# Lecture Notes: Fitting an Antibody Fv to a Bacterial TPR Protein

The target was a TPR repeats containing protein from bacteria, possibly one domain of a longer chain. TPR repeats are short pairs of helices that stack side by side.

Target sequence: MLVKLSFAELMLTARPGDKNICRKIVRLTKGIENKKPVHAALLIYKARAMRGLGILYAARETLAGALRRRKALTEELIRTLRYERVLVYEELGKPKRARSELEKLCAEDPEYKDVAARLGL

The binder was an antibody Fv, made of a heavy chain variable domain (VH) and a light chain variable domain (VL). Residues are numbered sequentially along each chain, not by an antibody numbering scheme.

Starting design: VH: QVQLVQSGAEVKKPGSSVKVSCKASGGSVSSFLIGWVRQAPGQGLEWVGSVIPTDGTTNYARKFQGRVTITADKSSNIAYMELTSLRFEDTAVYYCARSGSRKILGIRIPGLFDFDVWGQGTTVTVSS VL: QSALTQPPSASGSPGQSVTISCTGTYNEDGLFAGASWYQQHAGKVPKLMIFEDSKRPSGVPDRFSGSKSGNTASLTVSGLQAEDEADYYCSSRDFLNETLVFGGGTKLTVL

Predicted structure:
């Protein structure tokens, strides 16, 4: 699990949107259960790879599944999952849902990533 | 400053086993990944395997699968490599090395096998 | 399975630049990711010179540089000095099999 996370982070950072890399990450993360923080981190990278492939419905379901076990997750993981879900809502053409989640993230921390900028603030 | 100090040279007969130790000082063995790399006389570097001391996860080169066991004892700050069913071609210098760690999403992960600290090496000679 | 091919030797005169190649040969399911370079003087332990294709550890001079294009990683030693005479090994990771592989090594001679 830890080596898989290292690979996924390295390759997506170096080549964001590379479809071959995205396919390999989805295969690498097949069947991951969300029981530990490392699993949730891998599911974040799985969802990022799915979004890079344009399989947005699968990306949304992956993120929703991970968020159902919030008690086992750190605040950093929860915010990252929610932020990834914003990106998926935007690409699905669901701007009201995307904005609703952005507003919640911004209210919690206006300096979090680019949430204020995405709201036009 | 982390240092890795290995056990002394070994002379072994074919078919026997050897266990090489690697003691960390100036830091905990649990802080990083410990790898084992060997070098036969006049030859290049060959990765044997590794252990992540925090959870005991091991990875072995296919060539050594079934003959090698890599462990770490966090309480003594020592990592071990045991190689069984020794052959003449197992004659080599055996190095332990560490790869640091980094954080991603608050999770400490291994430093991708970038070995920045090396032990002095342990010569293992297999002869009859 | 991944294999890394290096030339067995390279040479240059003091002050020149020398480039050592490291070419990956792996199957379609293998992943060539993040090349590293090690220097080993005769009778000494290896020293990490380059990691993640082009990054230098603290204390490694900037005349050592790394790059990667496609399946080929390169180590360039500029301003060649007598002390650069050593064996140089590339390594890379196979994330599918969670393993590491070294190249066969290149003996660099300073003329």

The site lay mostly on helices. One part was oily, with Leu5, Phe7 and Leu10 on the first helix and Pro37, Val38, Ala41, Leu77 and Thr80 further along. Charged residues sat among these: the acids Glu9 and Glu76, and the base Lys24.

In the starting model, the long CDR-H3 of VH did most of the work. VH Arg102 formed a salt bridge with target Glu9, VH Leu105 sat against Ala41, Leu77 and Thr80, and VH Ile107 covered Leu5, Pro37 and Val38. The backbones of VH Gly106 and VH Pro110 hydrogen-bonded to Glu76 and Ser6. From VL, Leu31 lay against Lys24 and Phe95 against Phe7.

Everything said here about structure or binding was computed, and none of it was measured. Each trial changed the current best design, called the template, and was compared with it.

## Trial 1: VH I104V and VH I109V

Together, these two CDR-H3 swaps were predicted to improve binding, and both entered the template. Ile104 had rested on target Leu5 and Glu9; Val104 kept both and added Tyr45. Ile109 had touched Leu5 and Ser6, and Val109 reached Leu2 as well. VH Arg102 also gained a hydrogen bond to the backbone of Ser6. Valine is smaller than isoleucine but still oily, so a better fit may have been the reason. The pair was tested together, so neither swap could be credited alone.

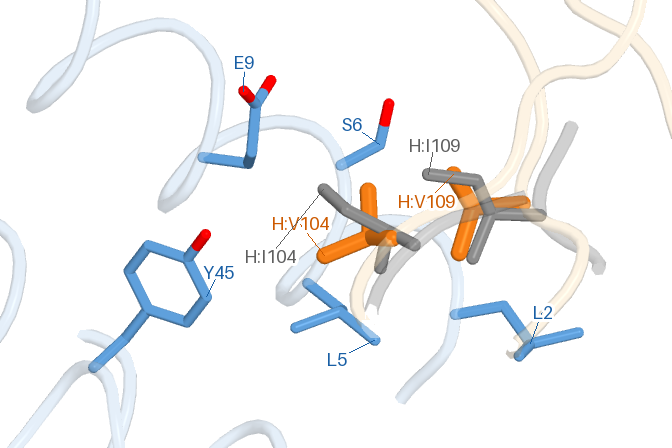
Close-up of VH I104V and I109V, with the old side chains in gray, the new ones in orange and target residues Leu2, Leu5, Ser6, Glu9 and Tyr45 in blue. Here and below, any dashes link polar atoms that lie close in one sampled model; only those that persist from model to model count as bonds in the text.

## Trial 2: VH G111I and VL G30E

With G111I in CDR-H3 and G30E in CDR-L1, the predicted affinity of the binder for the target rose, and both swaps were carried forward. Gly111 had made only slight contact with target Ser6, and Ile111 made no lasting contact at all. Gly30 had touched nothing; Glu30 came just within reach of Lys24, a residue of opposite charge. Nearby, VH Leu112 exchanged Leu10 for Val3, while VH Arg102 lost its contact with Leu10 and VH Pro110 its contact with Val3. On balance, these contacts did not explain the gain.

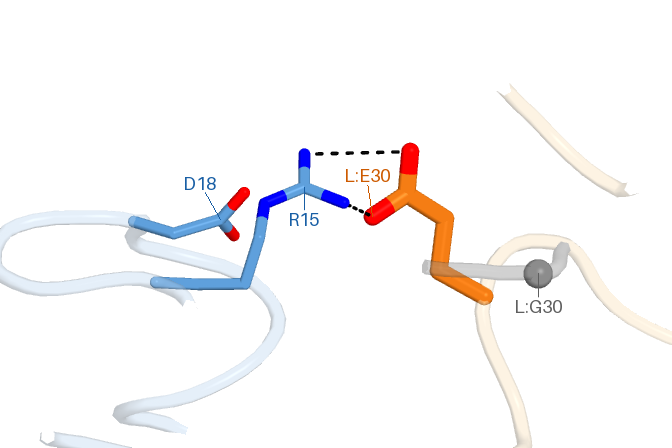
Close-up of VL G30E, with target residues Arg15 and Asp18.

## Trial 3: VH S31N and VL E98D

The modelled interaction between the target and the variant carrying S31N (CDR-H1) and E98D (CDR-L3) suffered, so the template stayed as it was. Ser31 had made no steady contact, and Asn31 only grazed target Leu2. Glu98 had lain against Phe7, whereas Asp98 reached nothing. Aspartate carries the same charge on a shorter side chain, so lost reach may have mattered. VL Phe95 gained a backbone hydrogen bond to Lys24, but the prediction was still worse.

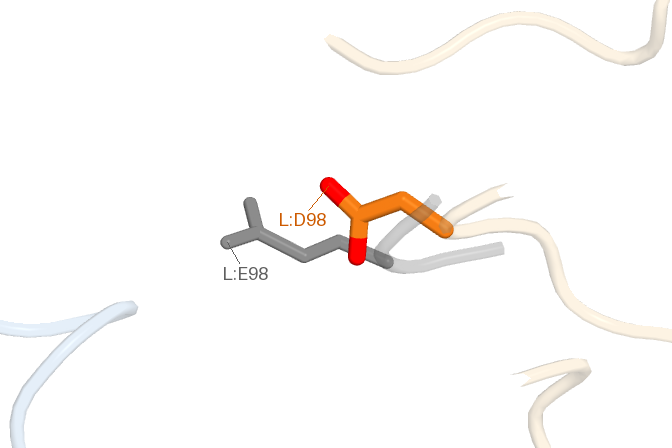
Close-up of VL E98D, with the old binder laid onto the new pose and no target residue close enough to be drawn.

## Trial 4: VH G106D and VL R93F

Summary for G106D (CDR-H3) with R93F (CDR-L3): a neutral change in predicted binding, and the template was kept. The backbone of Gly106 had hydrogen-bonded to target Glu76. Asp106 instead placed a negative charge near that acid, which would be expected to repel it. Arg93 had covered Phe7 and Leu10; Phe93 covered Val3 and Phe7. VL Ala33 gained Phe7, while VH Leu105 lost Tyr45 and VL Glu98 lost Phe7. A cost at one position may have offset a benefit at the other, but the paired test could not show it.

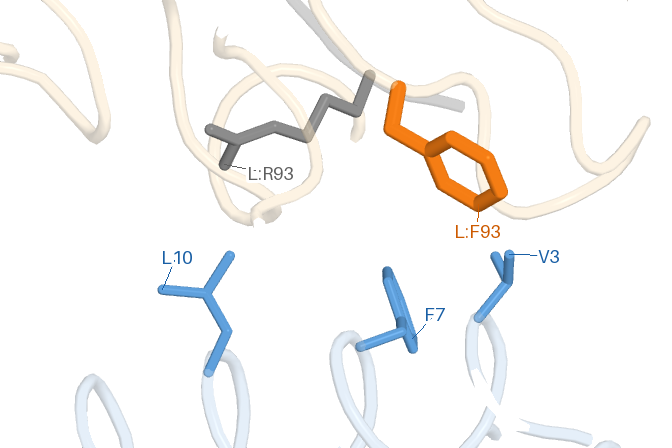
Close-up of VL R93F, with target residues Val3, Phe7 and Leu10.

## Trial 5: VH F32S and VH I52V

F32S in CDR-H1 and I52V in CDR-H2 were predicted to improve binding as a pair, and the template took up both. Neither Phe32 nor Ser32 held a steady contact with the target. Ile52 had rested on target Val3, which the shorter Val52 only brushed. The one new contact came from elsewhere, where VH Phe113 settled against Phe7. Two oily side chains meeting would be favorable, though that contact alone was thin evidence for the cause.

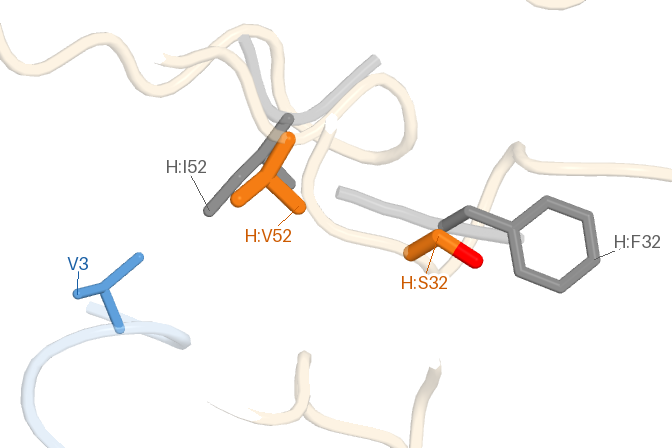
Close-up of VH I52V and F32S, with target residue Val3.

## Trial 6: VH R102L and VL F95Y

With R102L in CDR-H3 and F95Y in CDR-L3, the predicted affinity fell, and the template was unchanged. Arg102 had made a salt bridge with target Glu9 and hydrogen bonds to both the side chain and the backbone of Ser6. Leu102 made no steady contact. Phe95 had touched Phe7, Met11, Lys24, Ile25 and Leu28, but Tyr95 kept only Phe7. VH Phe113 lost its contact with Phe7 as well. Leucine has no charge to offer Glu9, which probably contributed, although the losses around residue 95 could have done so too.

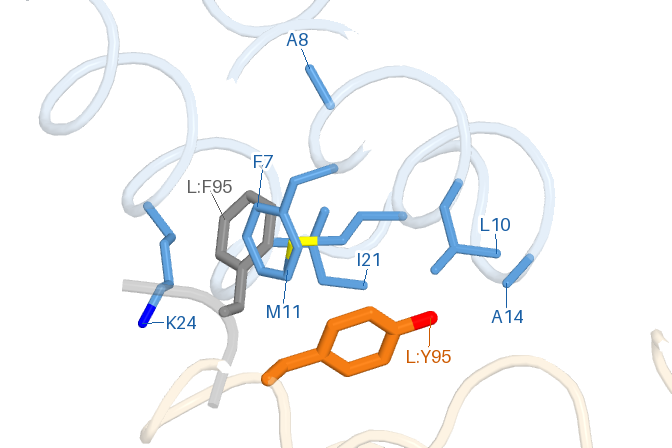
Close-up of VL F95Y, with target residues Phe7, Ala8, Leu10, Met11, Ala14, Ile21 and Lys24.

## Trial 7: VH V104Y and VH R108I

The interaction between the target and the variant with V104Y and R108I, both in CDR-H3, was predicted to suffer, and neither swap was kept. Tyr104 held on to Leu5, Glu9 and Tyr45, and even added hydrogen bonds to target Tyr45 and Arg48. At position 108, arginine and isoleucine alike made only marginal contact with Leu2. Meanwhile VH Arg102 lost both hydrogen bonds to Ser6, and VH Leu105 lost Ile44. The bulkier tyrosine may have disturbed its neighbors, costing more than its new bonds returned.

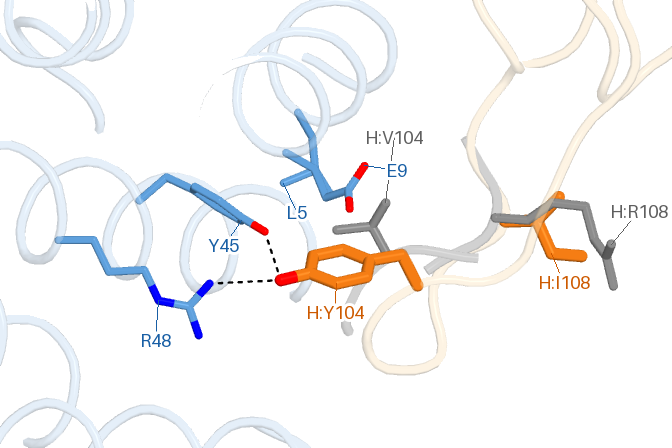
Close-up of VH V104Y and R108I, with target residues Leu5, Glu9, Tyr45 and Arg48.

## Trial 8: VH L105H and VH V109S

Summary for L105H with V109S, again in CDR-H3: a setback in predicted binding, with the template retained. Leu105 had nestled among target Ala41, Ile44, Tyr45, Leu77 and Thr80. His105 kept Ile44 and Tyr45 and hydrogen-bonded to Tyr45, but lost the other three. Val109 had rested firmly on Leu2, Leu5 and Ser6, and Ser109 met them only weakly. The hydrogen bonds from VH Arg102 to Ser6 disappeared too. Both swaps put a more polar side chain against a largely oily surface, which probably explains the result.

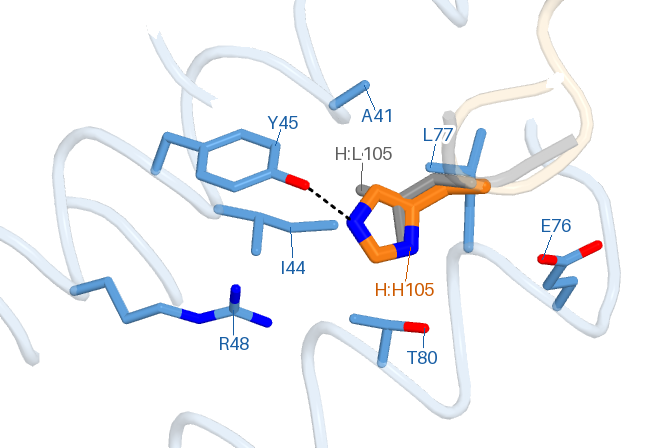
Close-up of VH L105H, with target residues Ala41, Ile44, Tyr45, Arg48, Glu76, Leu77 and Thr80.

## Trial 9: VH S31N and VL F32Y

S31N in CDR-H1, now paired with F32Y in CDR-L1, was predicted to improve binding, and both joined the template. Neither Ser31 nor Asn31 had a steady contact here. Phe32 had only skimmed target Arg15. Tyr32 lay against Met11, Arg15 and Ile21 and hydrogen-bonded to Asp18, while VL Arg93 let go of Leu10. Tyrosine keeps the aromatic ring and adds a polar hydroxyl, which suits a spot with both oily and charged neighbors. The contacts therefore pointed to F32Y, without proving that it acted alone.

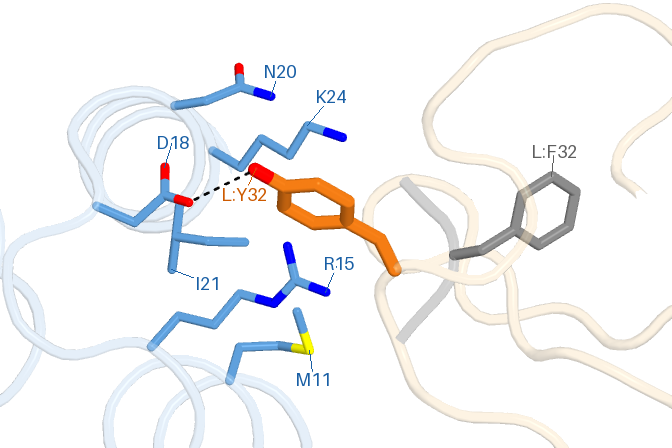
Close-up of VL F32Y, with target residues Met11, Arg15, Asp18, Asn20, Ile21 and Lys24.

## Trial 10: VH I107R and VL L96M

With I107R in CDR-H3 and L96M in CDR-L3, the predicted affinity fell, and the template stood. Ile107 had covered target Leu5, Pro37 and Val38; Arg107 kept the last two but lost Leu5. Leu96 and Met96 both lay against Lys24 and Arg27. VH Phe113 also lost its contact with Phe7. A charged arginine is poorly suited to an oily patch, so I107R was the likelier culprit.

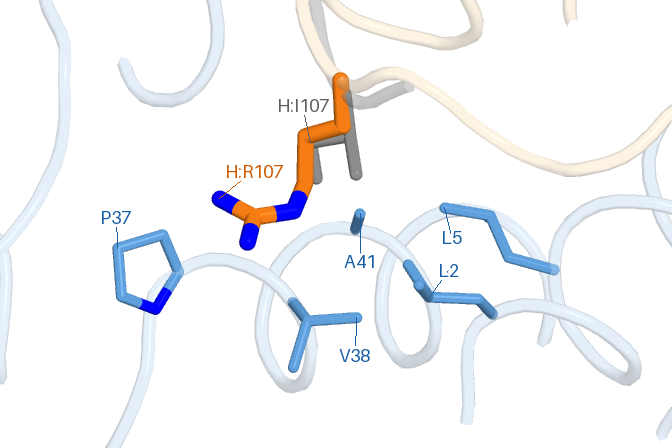
Close-up of VH I107R, with target residues Leu2, Leu5, Pro37, Val38 and Ala41.

## Trial 11: VH V109I and VL Y32F

The modelled interaction between the target and the variant with V109I and Y32F suffered, so neither swap was adopted. Both restored residues from the starting design. Ile109 kept target Leu5 and Ser6 but lost Leu2. Phe32 gave up Met11, Ile21 and the hydrogen bond to Asp18, retaining a faint contact with Arg15. VH Arg102 again lost its hydrogen bonds to Ser6, and VH Val104 lost Leu5, although VL Arg93 regained Leu10. The result agreed with trials 1 and 9, but each of those had also tested a pair.

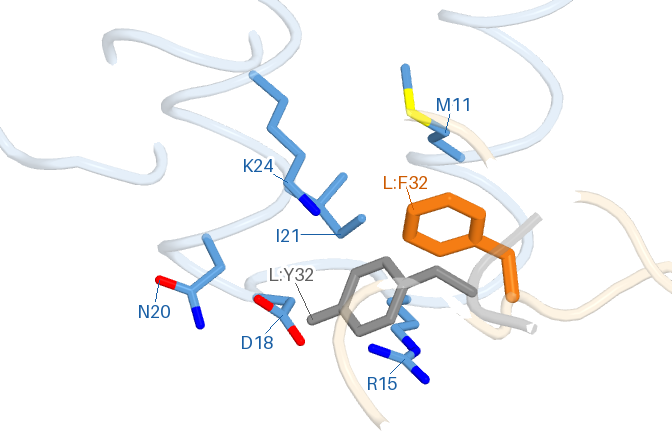
Close-up of VL Y32F, with target residues Met11, Arg15, Asp18, Asn20, Ile21 and Lys24.

## Trial 12: VL Y32E and VL A33T

Summary for Y32E with A33T, neighbors in CDR-L1: an improvement in predicted binding, and both entered the template. Tyr32 had touched target Met11, Arg15 and Ile21 and hydrogen-bonded to Asp18. Glu32 gave up most of that, kept Met11 and formed a salt bridge with Lys24. Ala33 had lightly met Phe7, Leu10 and Met11, while Thr33 sat squarely on Met11. VL Phe95 also picked up Ile21. The pairing of opposite charges at Lys24 was a plausible source of the gain.

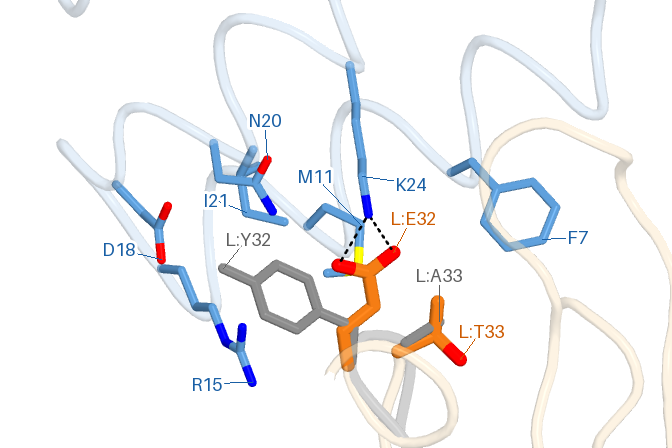
Close-up of VL Y32E and A33T, with target residues Phe7, Met11, Arg15, Asp18, Asn20, Ile21 and Lys24.

## Trial 13: VH T54V and VH F113I

T54V in CDR-H2 and F113I in CDR-H3 were predicted to impair binding, and the template did not change. Thr54 had rested on target Leu2, which Val54 met only faintly. Phe113 had lain against Phe7, but Ile113 found no steady partner. VH Val109 gained Leu2, while VL Asp29 lost a salt bridge with Lys24. Losing the aromatic contact at Phe7 may have contributed, though the paired test left the shares unknown.

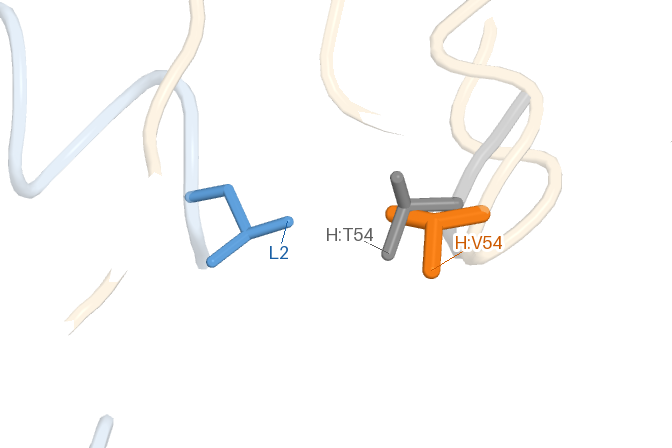
Close-up of VH T54V, with target residue Leu2.

## Trial 14: VH V104F and VL F95S

With V104F in CDR-H3 and F95S in CDR-L3, the predicted affinity fell by a large margin, and the template was kept. Phe104 held the same three target residues as Val104: Leu5, Glu9 and Tyr45. Phe95 had spanned Phe7, Met11, Ile21, Lys24, Ile25 and Leu28, whereas Ser95 kept only Phe7 and Met11. VH Leu105 lost Ile44 and Tyr45, and VL Glu32 lost Met11. Serine is small and polar, so its poor match to this mostly oily cluster was the likeliest main cause, with a possible share from the larger Phe104.

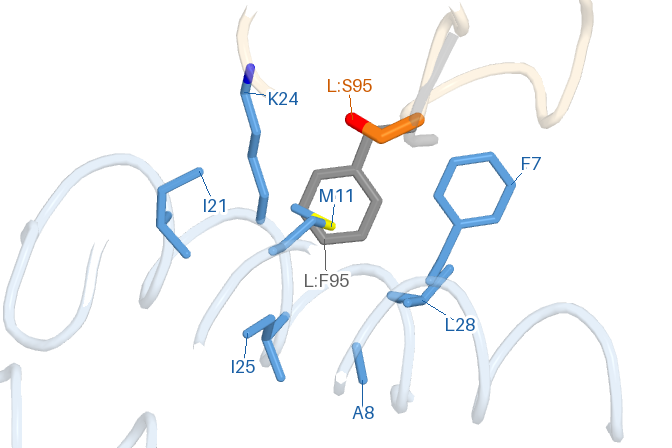
Close-up of VL F95S, with target residues Phe7, Ala8, Met11, Ile21, Lys24, Ile25 and Leu28.

## The Final Design

The best design overall was the template as it stood after trial 12. It carried S31N, F32S, I52V, I104V, I109V and G111I in VH, and G30E, F32E and A33T in VL. Its predicted binding was far better than that of the starting design.

Final design: VH: QVQLVQSGAEVKKPGSSVKVSCKASGGSVSNSLIGWVRQAPGQGLEWVGSVVPTDGTTNYARKFQGRVTITADKSSNIAYMELTSLRFEDTAVYYCARSGSRKVLGIRVPILFDFDVWGQGTTVTVSS VL: QSALTQPPSASGSPGQSVTISCTGTYNEDELETGASWYQQHAGKVPKLMIFEDSKRPSGVPDRFSGSKSGNTASLTVSGLQAEDEADYYCSSRDFLNETLVFGGGTKLTVL

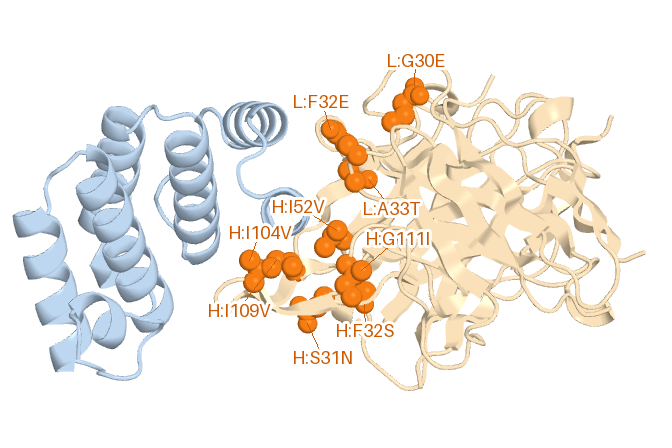
The whole final complex, with the target in pale blue, the binder in pale orange and the side chains that differ from the start as orange spheres.

## What This Target Wants from a Binder

The predictions favored an oily CDR-H3 with one well-placed positive charge. Leucine at VH 105 and isoleucine at VH 107 suited the surface running from Leu5 through Pro37 and Ala41 to Leu77; histidine and arginine there came with worse predictions. At VH 104 and VH 109, valine was in the better design each time. Larger aromatics at 104, and serine or isoleucine at 109, belonged to weaker pairs. Arginine at VH 102 matched Glu9 and Ser6, and phenylalanine at VH 113 met Phe7.

From VL, phenylalanine at position 95 was favored for the cluster between Phe7 and Leu28; tyrosine and especially serine accompanied predicted losses. An acid at VL 32 suited Lys24, with tyrosine next best and phenylalanine behind. Glutamate at VL 98 looked preferable to the shorter aspartate.

The predictions advised against polar or charged side chains facing the oily patches, and against extra bulk at VH 104. An acid near Glu76 looked unpromising on charge grounds, though its trial came out neutral. Every trial combined two swaps, so these preferences are best held as working hypotheses, and single swaps would be the natural way to test them.